A minibinder against a GINS subunit domain-containing protein

The binder covers a mostly helical surface of its target, a GINS subunit domain-containing protein from Heterotrichida, where leucine, isoleucine, valine and tyrosine side chains lie among polar and charged ones. Nothing here is tested at the bench: the structures and all effects on binding come from a model.

Target sequence: MQIYAEKSKKLVRELKTSKWLPPYNSGLINEISTEITELHGKVVESLASQNDNLAVLQAGCIERNKRGVLAYLNYRASKLESLRVENGPTIPPHYSHQLSSDEVDYFRKYSALLQEYSSKVCEFVDITADLVPPKDLFIEVRVKEEIGDIVLPVSGQVTFKKNTAQLVRREEVASLVRQGVLKQTK

Starting binder, 64 residues: SRFMLEEVFREQYEKGVITEEQYHRLMASLDDPELMKQIFRQVLMFGKDGDYSEAVQMVVLLFN

In silico complex, binder last:
């Protein structure tokens, strides 16, 4: 029996084998893309044979494969974006063999977009909304319980005074919102 | 940006690279900010000197 979606699990697990990024695995991505195409054909065959249960299983494998490849690619893109923001427009030489040529080009294009945005700050173009996550990256929260000073992973030290409202990164405060300590207002 | 992605998708539809159904699904995906960000990353990464056919084919494979 062919076990689908194992290659996508392997791809995502490779991300955990390095402190920054493992070498780009173009071979495995190509194999998974082929598997997605094969599974689409099998779904059509299964539906034509009125084997709906098999078609559902095959569709699930397709979705798992898509999510695995997307997770891999988005994780790598996110690391390149962070590298540019934190280290400037130059890729450290020891990282270059870990990146595909497309990824090197992406870094340069992303760097050029950030440079253009930086040079036009006083003219205010909302390039951040076009390149960086939309309004959902930042949410407005109302502080329901006194927390005081807290250190957030990205934003650093932030002061939360009861009954105040602040603009914060959604990802850094999600647990506090779930606990009801902060209430999302926007 | 959204405008850039809309032009890229329209161009690829006019060239016959993607079907009308694929075009409309991609345009609808741009209404989800998270999907738009992820699509933009792939289009920017795989686009080559204004040739977006490979990038859009990858986007169709992964997001449709």
């Amino acid at each position: 029996m062919q076990i689908y979606a194992e290659k996508s699990k392997k791809l995502v697990r490779e991300l955990k084998t390095s402190k920054w990024l493992p070498p780009y695995n173009s071979g495995l991505i190509n194999e998974i893309s082929t598997e997605i195409t094969e599974l689409h054909g099998k779904v059509v065959e299964s539906l034509a044979s009125q084997n709906d249960n098999l078609a559902v299983l095959q569709a699930g494998c397709i979705e798992r494969n898509k999510r695995g490849v997307l997770a891999y690619l988005n994780y790598r893109a996110s690391k390149l974006e962070s590298l540019r923001v934190e280290n400037g427009p130059t890729i450290p030489p020891h990282y270059s063999h870990q990146l595909s040529s497309d990824e090197v080009d992406y870094f340069r294009k992303y760097s050029a977009l950030l440079q253009e945005y930086s040079s036009k700050v006083c003219e205010f173009v909302d390039i951040t909304a076009d390149l960086v996550p939309p309004k959902d990256l930042f949410i407005e929260v109302r502080v329901k319980e006194e927390i005081g000073d807290i250190v957030l992973p990205v934003s650093g030290q932030v002061t939360f005074k009861k009954n105040t409202a602040q603009l914060v990164r959604r990802e850094e405060v999600a647990s506090l919102v779930r606990q009801g300590v902060l209430k999302q207002t926007k | 940006s959204r405008f850039m992605l809309e032009e890229v998708f329209r161009e690829q539809y006019e060239k016959g690279v993607i079907t009308e159904e694929q075009y409309h699904r991609l345009m609808a995906s741009l209404d989800d900010p998270e999907l738009m960000k992820q699509i933009f990353r792939q289009v920017l990464m795989f686009g080559k000197d204004g040739d977006y056919s490979e990038a859009v084919q990858m986007v169709v494979l992964l997001f449709n």

The binder meets this surface mainly through its third and fourth helices. Every change is to the binder, and each variant is made from and compared with the reference, the best design so far.

In which direction is affinity predicted to shift on changing glutamine 42 to arginine and leucine 62 to phenylalanine?

Result: Downward, and steeply. In the reference, Gln42 rests against target Leu73, and Leu62 against target Val69 and Leu70. The variant cannot be placed reliably on the target. A charge or a bulky ring may fit this nonpolar patch poorly, but either change could be responsible.

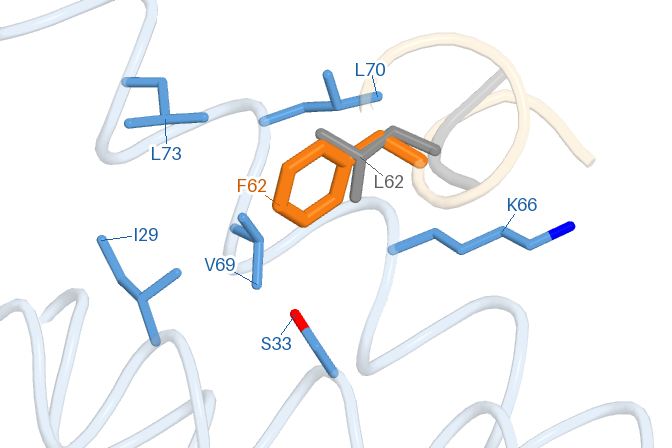
Leucine 62 to phenylalanine, overlaid on the reference pose near target Val69 and Leu70, with the old side chain gray, the new one orange and target residues blue. The close-ups each come from a single predicted structure, whose polar contacts are dashed; the text follows the consensus of the predictions, so the two can differ.

With methionine 58 changed to phenylalanine, is the binder expected to hold onto the target as well as before?

Result: Yes, and far better. Met58, in the fourth helix, makes no lasting contact, whereas Phe58 lies against target Leu73. The rigid ring probably covers nonpolar surface that the flexible methionine leaves open. This variant becomes the reference.

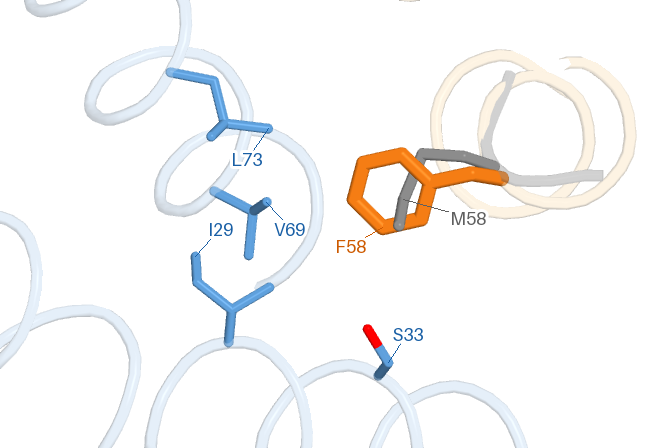
Methionine 58 to phenylalanine, with target Ile29, Ser33, Val69 and Leu73.

Will changing arginine 41 to valine and phenylalanine 58 to tyrosine let the modelled binder engage the target more strongly?

Result: No, much less strongly. Arg41, in the third helix, hydrogen-bonds to target Asn74, lies along Ala77 and forms a salt bridge with Glu81. Valine has neither that reach nor that charge, and tyrosine adds a hydroxyl to the ring that meets target Leu73. No dependable bound structure emerges, and the two effects cannot be separated.

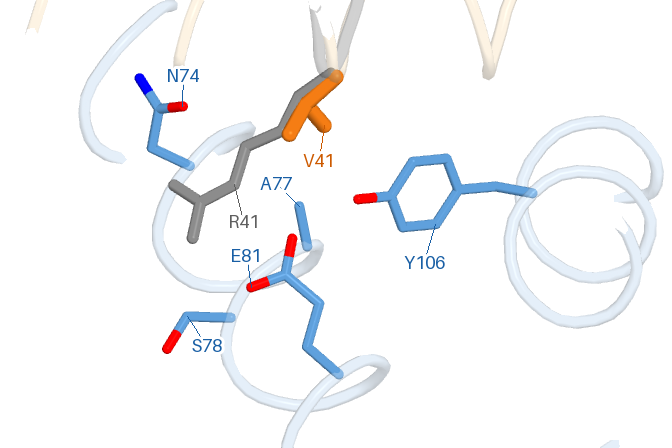
Arginine 41 to valine, overlaid on the reference pose near target Asn74, Ala77 and Glu81.

Is predicted binding enhanced by changing leucine 61 to lysine and asparagine 64 to histidine?

Result: No, it is greatly diminished. Leu61 nestles against target Ser33 and Ile36. Lys61 trades that packing for a hydrogen bond to Ser33 and a backbone hydrogen bond with target Lys66. At the binder's tip, His64 only grazes Lys66, as Asn64 does. Binder Arg41 gains contact with target Ser78, but the new contacts apparently fail to compensate.

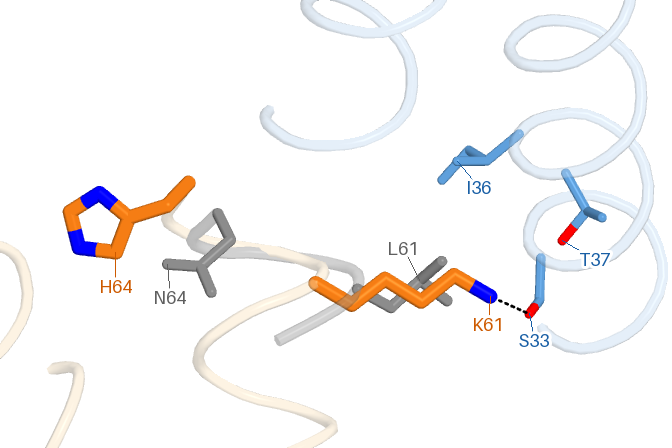
Leucine 61 to lysine and asparagine 64 to histidine, with target Ser33, Ile36 and Thr37.

Does changing serine 1 to methionine and glutamate 34 to lysine reduce computed binding?

Result: Yes, sharply. Neither the binder's first residue nor position 34, in its third helix, touches the target steadily before or after, so the contacts do not explain the loss.

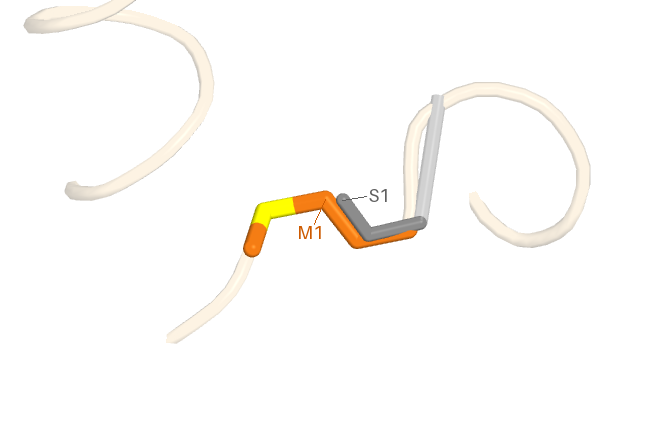
Serine 1 to methionine, with no target residue near enough to be drawn.

Is predicted binding preserved on changing leucine 44 to tyrosine?

Result: No, it is much reduced. Like Leu44, Tyr44 sits against target Tyr106 and Lys109 and makes a backbone hydrogen bond with Lys109. The unchanged contacts give no explanation, though the larger ring may fit less comfortably.

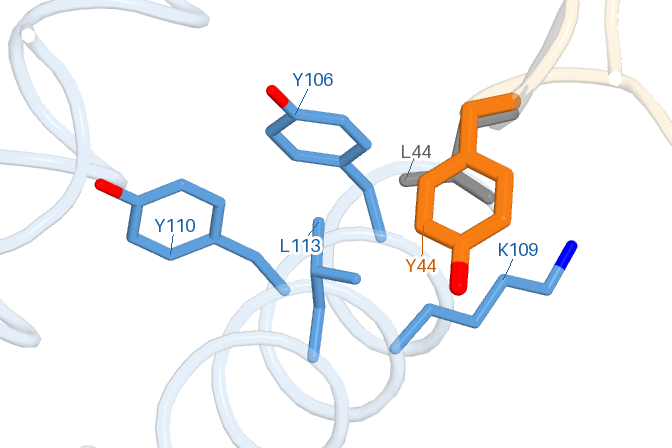
Leucine 44 to tyrosine, with target Tyr106, Lys109, Tyr110 and Leu113.

Which way is affinity expected to move on changing methionine 36 to arginine and glutamine 42 to leucine?

Result: Upward; affinity likely rises. Position 36 has no steady target contact in either form. Leu42 meets target Leu73 as Gln42 does, and binder Arg41 now also lies against target Tyr106. Leucine plausibly suits a nonpolar neighbor better than an amide does, although neither change is tried alone. Both are carried into the new reference.

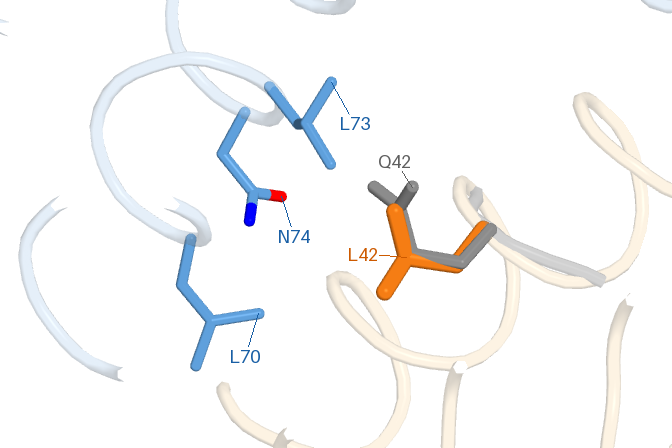
Glutamine 42 to leucine, with target Leu70, Leu73 and Asn74.

After changing glutamine 38 to tryptophan and phenylalanine 58 to methionine, does the modelled binder still hold on as well?

Result: No, far less well. Gln38 touches target Asn74, and Trp38 extends that contact to Leu70. Met58, however, loses the ring's contact with target Leu73. That agrees with the earlier gain from Phe58 alone, though the tryptophan may also contribute to the drop.

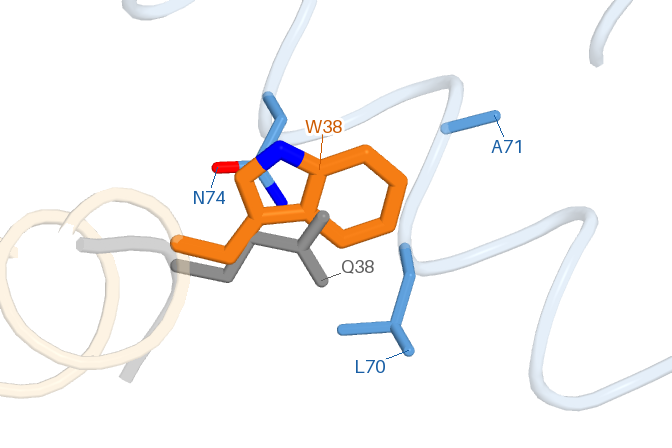
Glutamine 38 to tryptophan, with target Leu70, Ala71 and Asn74.

Will changing phenylalanine 46 to leucine give stronger predicted engagement of the target?

Result: No, weaker. At the end of the third helix, Phe46 spans target Leu73 and Asp102. Leu46 keeps only Asp102, and neighboring binder Met45 loses touch with target Glu103. Leucine seems too short to bridge this gap.

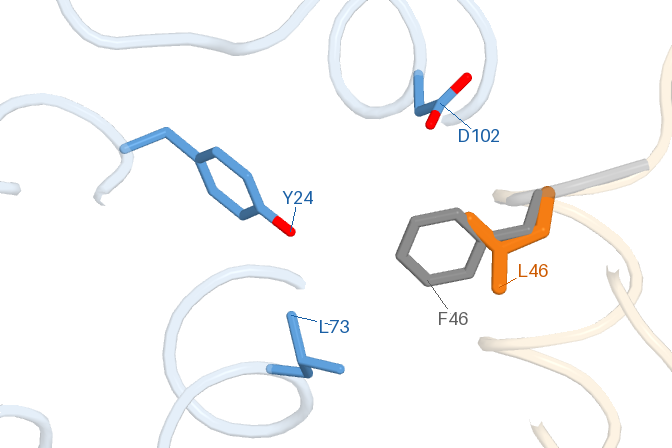
Phenylalanine 46 to leucine, with target Tyr24, Leu73 and Asp102.

Is computed binding enhanced by changing arginine 41 to leucine and phenylalanine 46 to tyrosine?

Result: No, it is heavily diminished. Leu41 lies against target Asn74, Ala77 and Tyr106, but gives up the hydrogen bond to Asn74, the contact with Ser78 and the salt bridge with Glu81. Tyr46 gains a hydrogen bond to target Tyr24 while leaving Leu73. Binder Gln38 and Leu42 also lose their partners, so both polar anchoring and nonpolar packing appear to suffer.

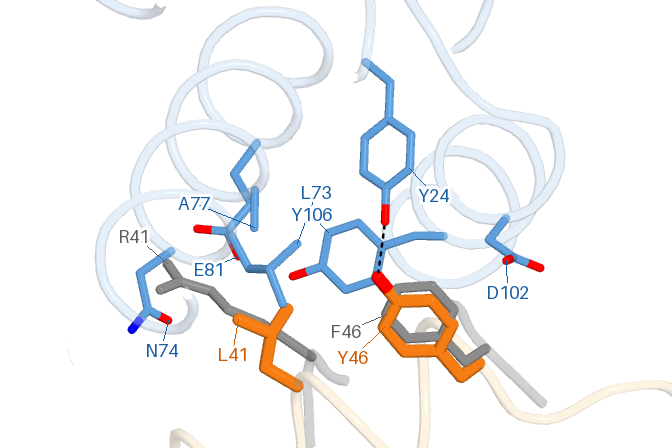
Arginine 41 to leucine and phenylalanine 46 to tyrosine, with target Tyr24, Leu73, Asn74 and Glu81.

Is changing phenylalanine 3 to arginine and leucine 61 to lysine expected to reduce binding?

Result: Yes, it is. Position 3, in the first helix, stays clear of the target. This time Lys61 keeps leucine's packing against target Ser33 and Ile36 and adds hydrogen bonds to Ser33 and Thr37, while binder Asn64 gains a backbone hydrogen bond with target Lys66. These contacts do not account for the decline; the cost may lie in partly burying a charge, or in the change at position 3.

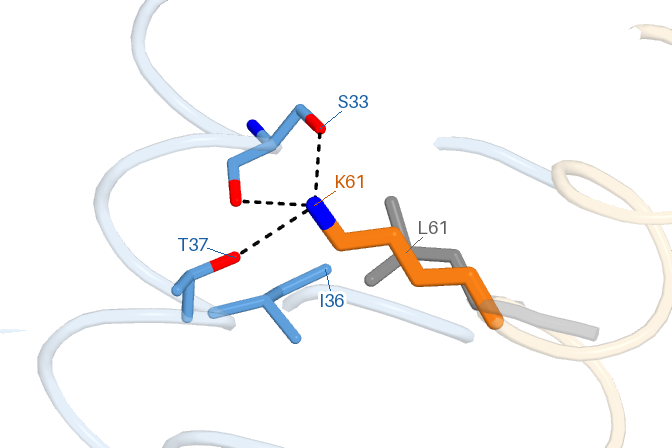
Leucine 61 to lysine, with target Ser33, Ile36 and Thr37.

Is modelled binding preserved on changing leucine 42 to lysine and phenylalanine 58 to leucine?

Result: No, it falls a long way. Both reference residues press on target Leu73, and the variant finds no trustworthy placement. Bringing in a charge while shrinking the other side chain probably undermines this nonpolar cluster.

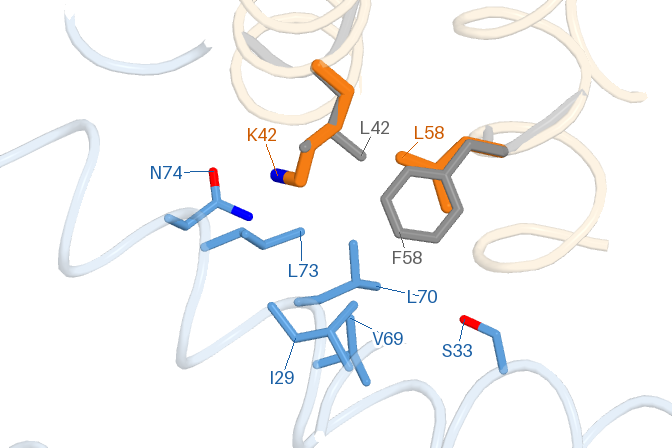
Leucine 42 to lysine and phenylalanine 58 to leucine, overlaid on the reference pose around target Val69, Leu70 and Leu73.

In which direction is affinity predicted to shift on changing glutamine 38 to arginine and leucine 62 to tyrosine?

Result: Downward, by a wide margin. Arg38 keeps glutamine's contact with target Asn74. Tyr62 retains target Val69 and Leu70, reaches Ile36 and Lys66, and hydrogen-bonds to Ser33. But binder Leu61 loses Ser33 and Ile36, and binder Phe40 loses target Leu113, suggesting that the ring displaces its neighbor and shifts the binder.

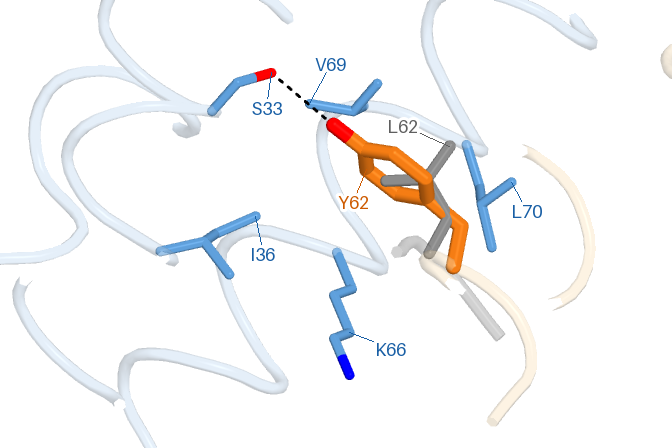
Leucine 62 to tyrosine, with target Ser33, Ile36, Lys66, Val69 and Leu70.

With leucine 44 changed to threonine and leucine 61 to tyrosine, is the binder expected to hold on as well as before?

Result: No, less well. Thr44 keeps leucine's contacts with target Tyr106 and Lys109. Tyr61 stays on target Ile36 and adds a backbone hydrogen bond with Lys66, but leaves Ser33, and binder Leu62 slips off target Leu70. Looser packing along the fourth helix may be the cause, though threonine could share in it.

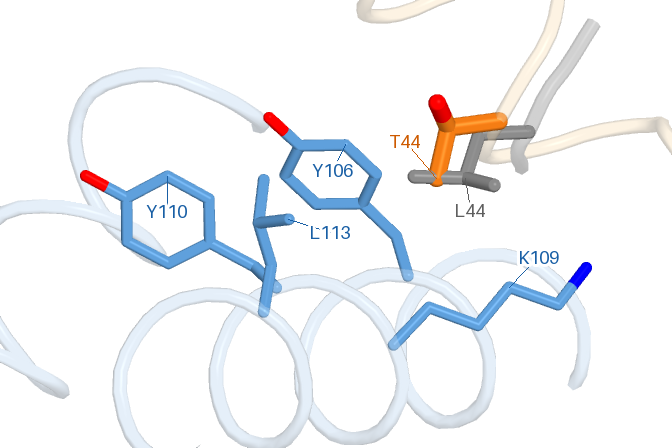
Leucine 44 to threonine, with target Tyr106, Lys109, Tyr110 and Leu113.

Will changing leucine 61 to proline and leucine 62 to valine let the modelled binder engage more strongly?

Result: No, far less strongly. Pro61 leaves target Ser33 and Ile36 and merely brushes Glu63 and Lys66. Val62 keeps target Leu70 but swaps Val69 for Lys66. Binder Leu42 gains target Leu70, while binder Met45 loses target Glu103. Proline cannot donate a helical backbone hydrogen bond and valine is short, so the helix end probably reseats poorly.

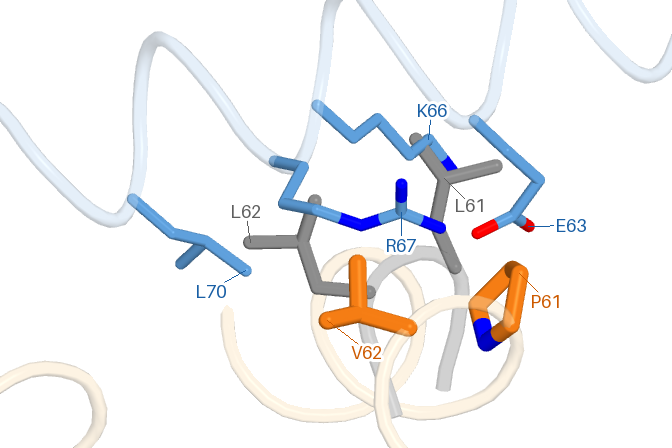
Leucine 61 to proline and leucine 62 to valine, with the reference laid onto the variant's pose near target Glu63, Lys66 and Leu70.

Is predicted binding enhanced by changing arginine 41 to lysine?

Result: No, it is greatly diminished. Lys41 keeps the salt bridge with target Glu81 but loses the hydrogen bond to Asn74 and the packing on Ala77, Ser78 and Tyr106. Binder Gln38, Phe40 and Met45 lose contacts too. Charge alone seems insufficient; arginine's long, flat-tipped side chain can serve several partners at once.

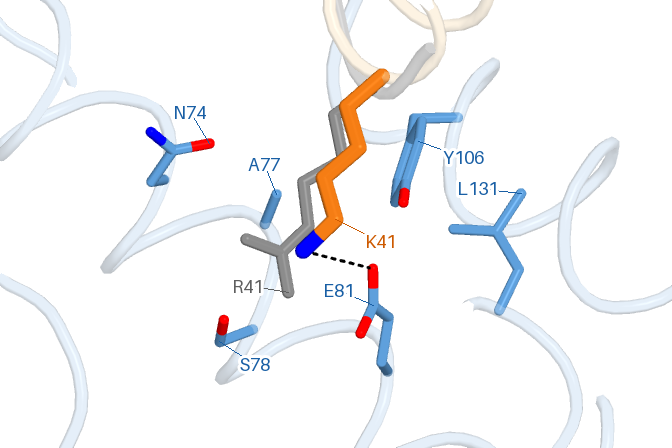
Arginine 41 to lysine, with target Asn74, Ala77, Ser78, Glu81 and Tyr106.

The best design carries methionine 36 to arginine, glutamine 42 to leucine and methionine 58 to phenylalanine. It is predicted to bind far better than the start, with a confidently modelled interface.

Final binder: SRFMLEEVFREQYEKGVITEEQYHRLMASLDDPELRKQIFRLVLMFGKDGDYSEAVQFVVLLFN

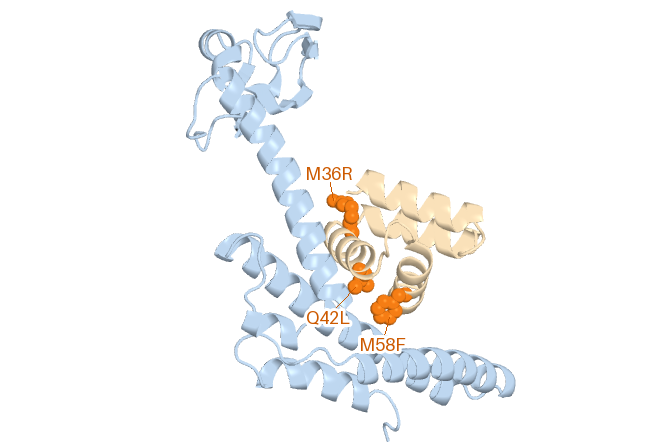
The final complex, with the target pale blue, the binder pale orange and the side chains that differ from the start as orange spheres.

The predictions favor a binder that surrounds target Leu73 with nonpolar side chains: phenylalanine at 58 and 46, each supported by a single change, and leucine at 42, which arrives together with Arg36. They favor arginine at 41, linking target Asn74 and Glu81, and leucine at 44, against target Tyr106 and Lys109. On evidence from paired changes, leucine also suits 61, against target Ser33 and Ile36, and 62, against target Val69 and Leu70. Binder Gln38, Phe40, Met45, Gly47 and Phe63 complete the interface, though only Gln38 is varied.

The predictions discourage replacing Arg41, even with lysine, and giving up the rings at 46 or 58. Variants with a charge at 42 or 61, an aromatic ring at 44, 61 or 62, or proline at 61 all fare worse in the model. Extra hydrogen bonds do not guarantee a predicted gain, and changes away from the interface cannot be assumed harmless.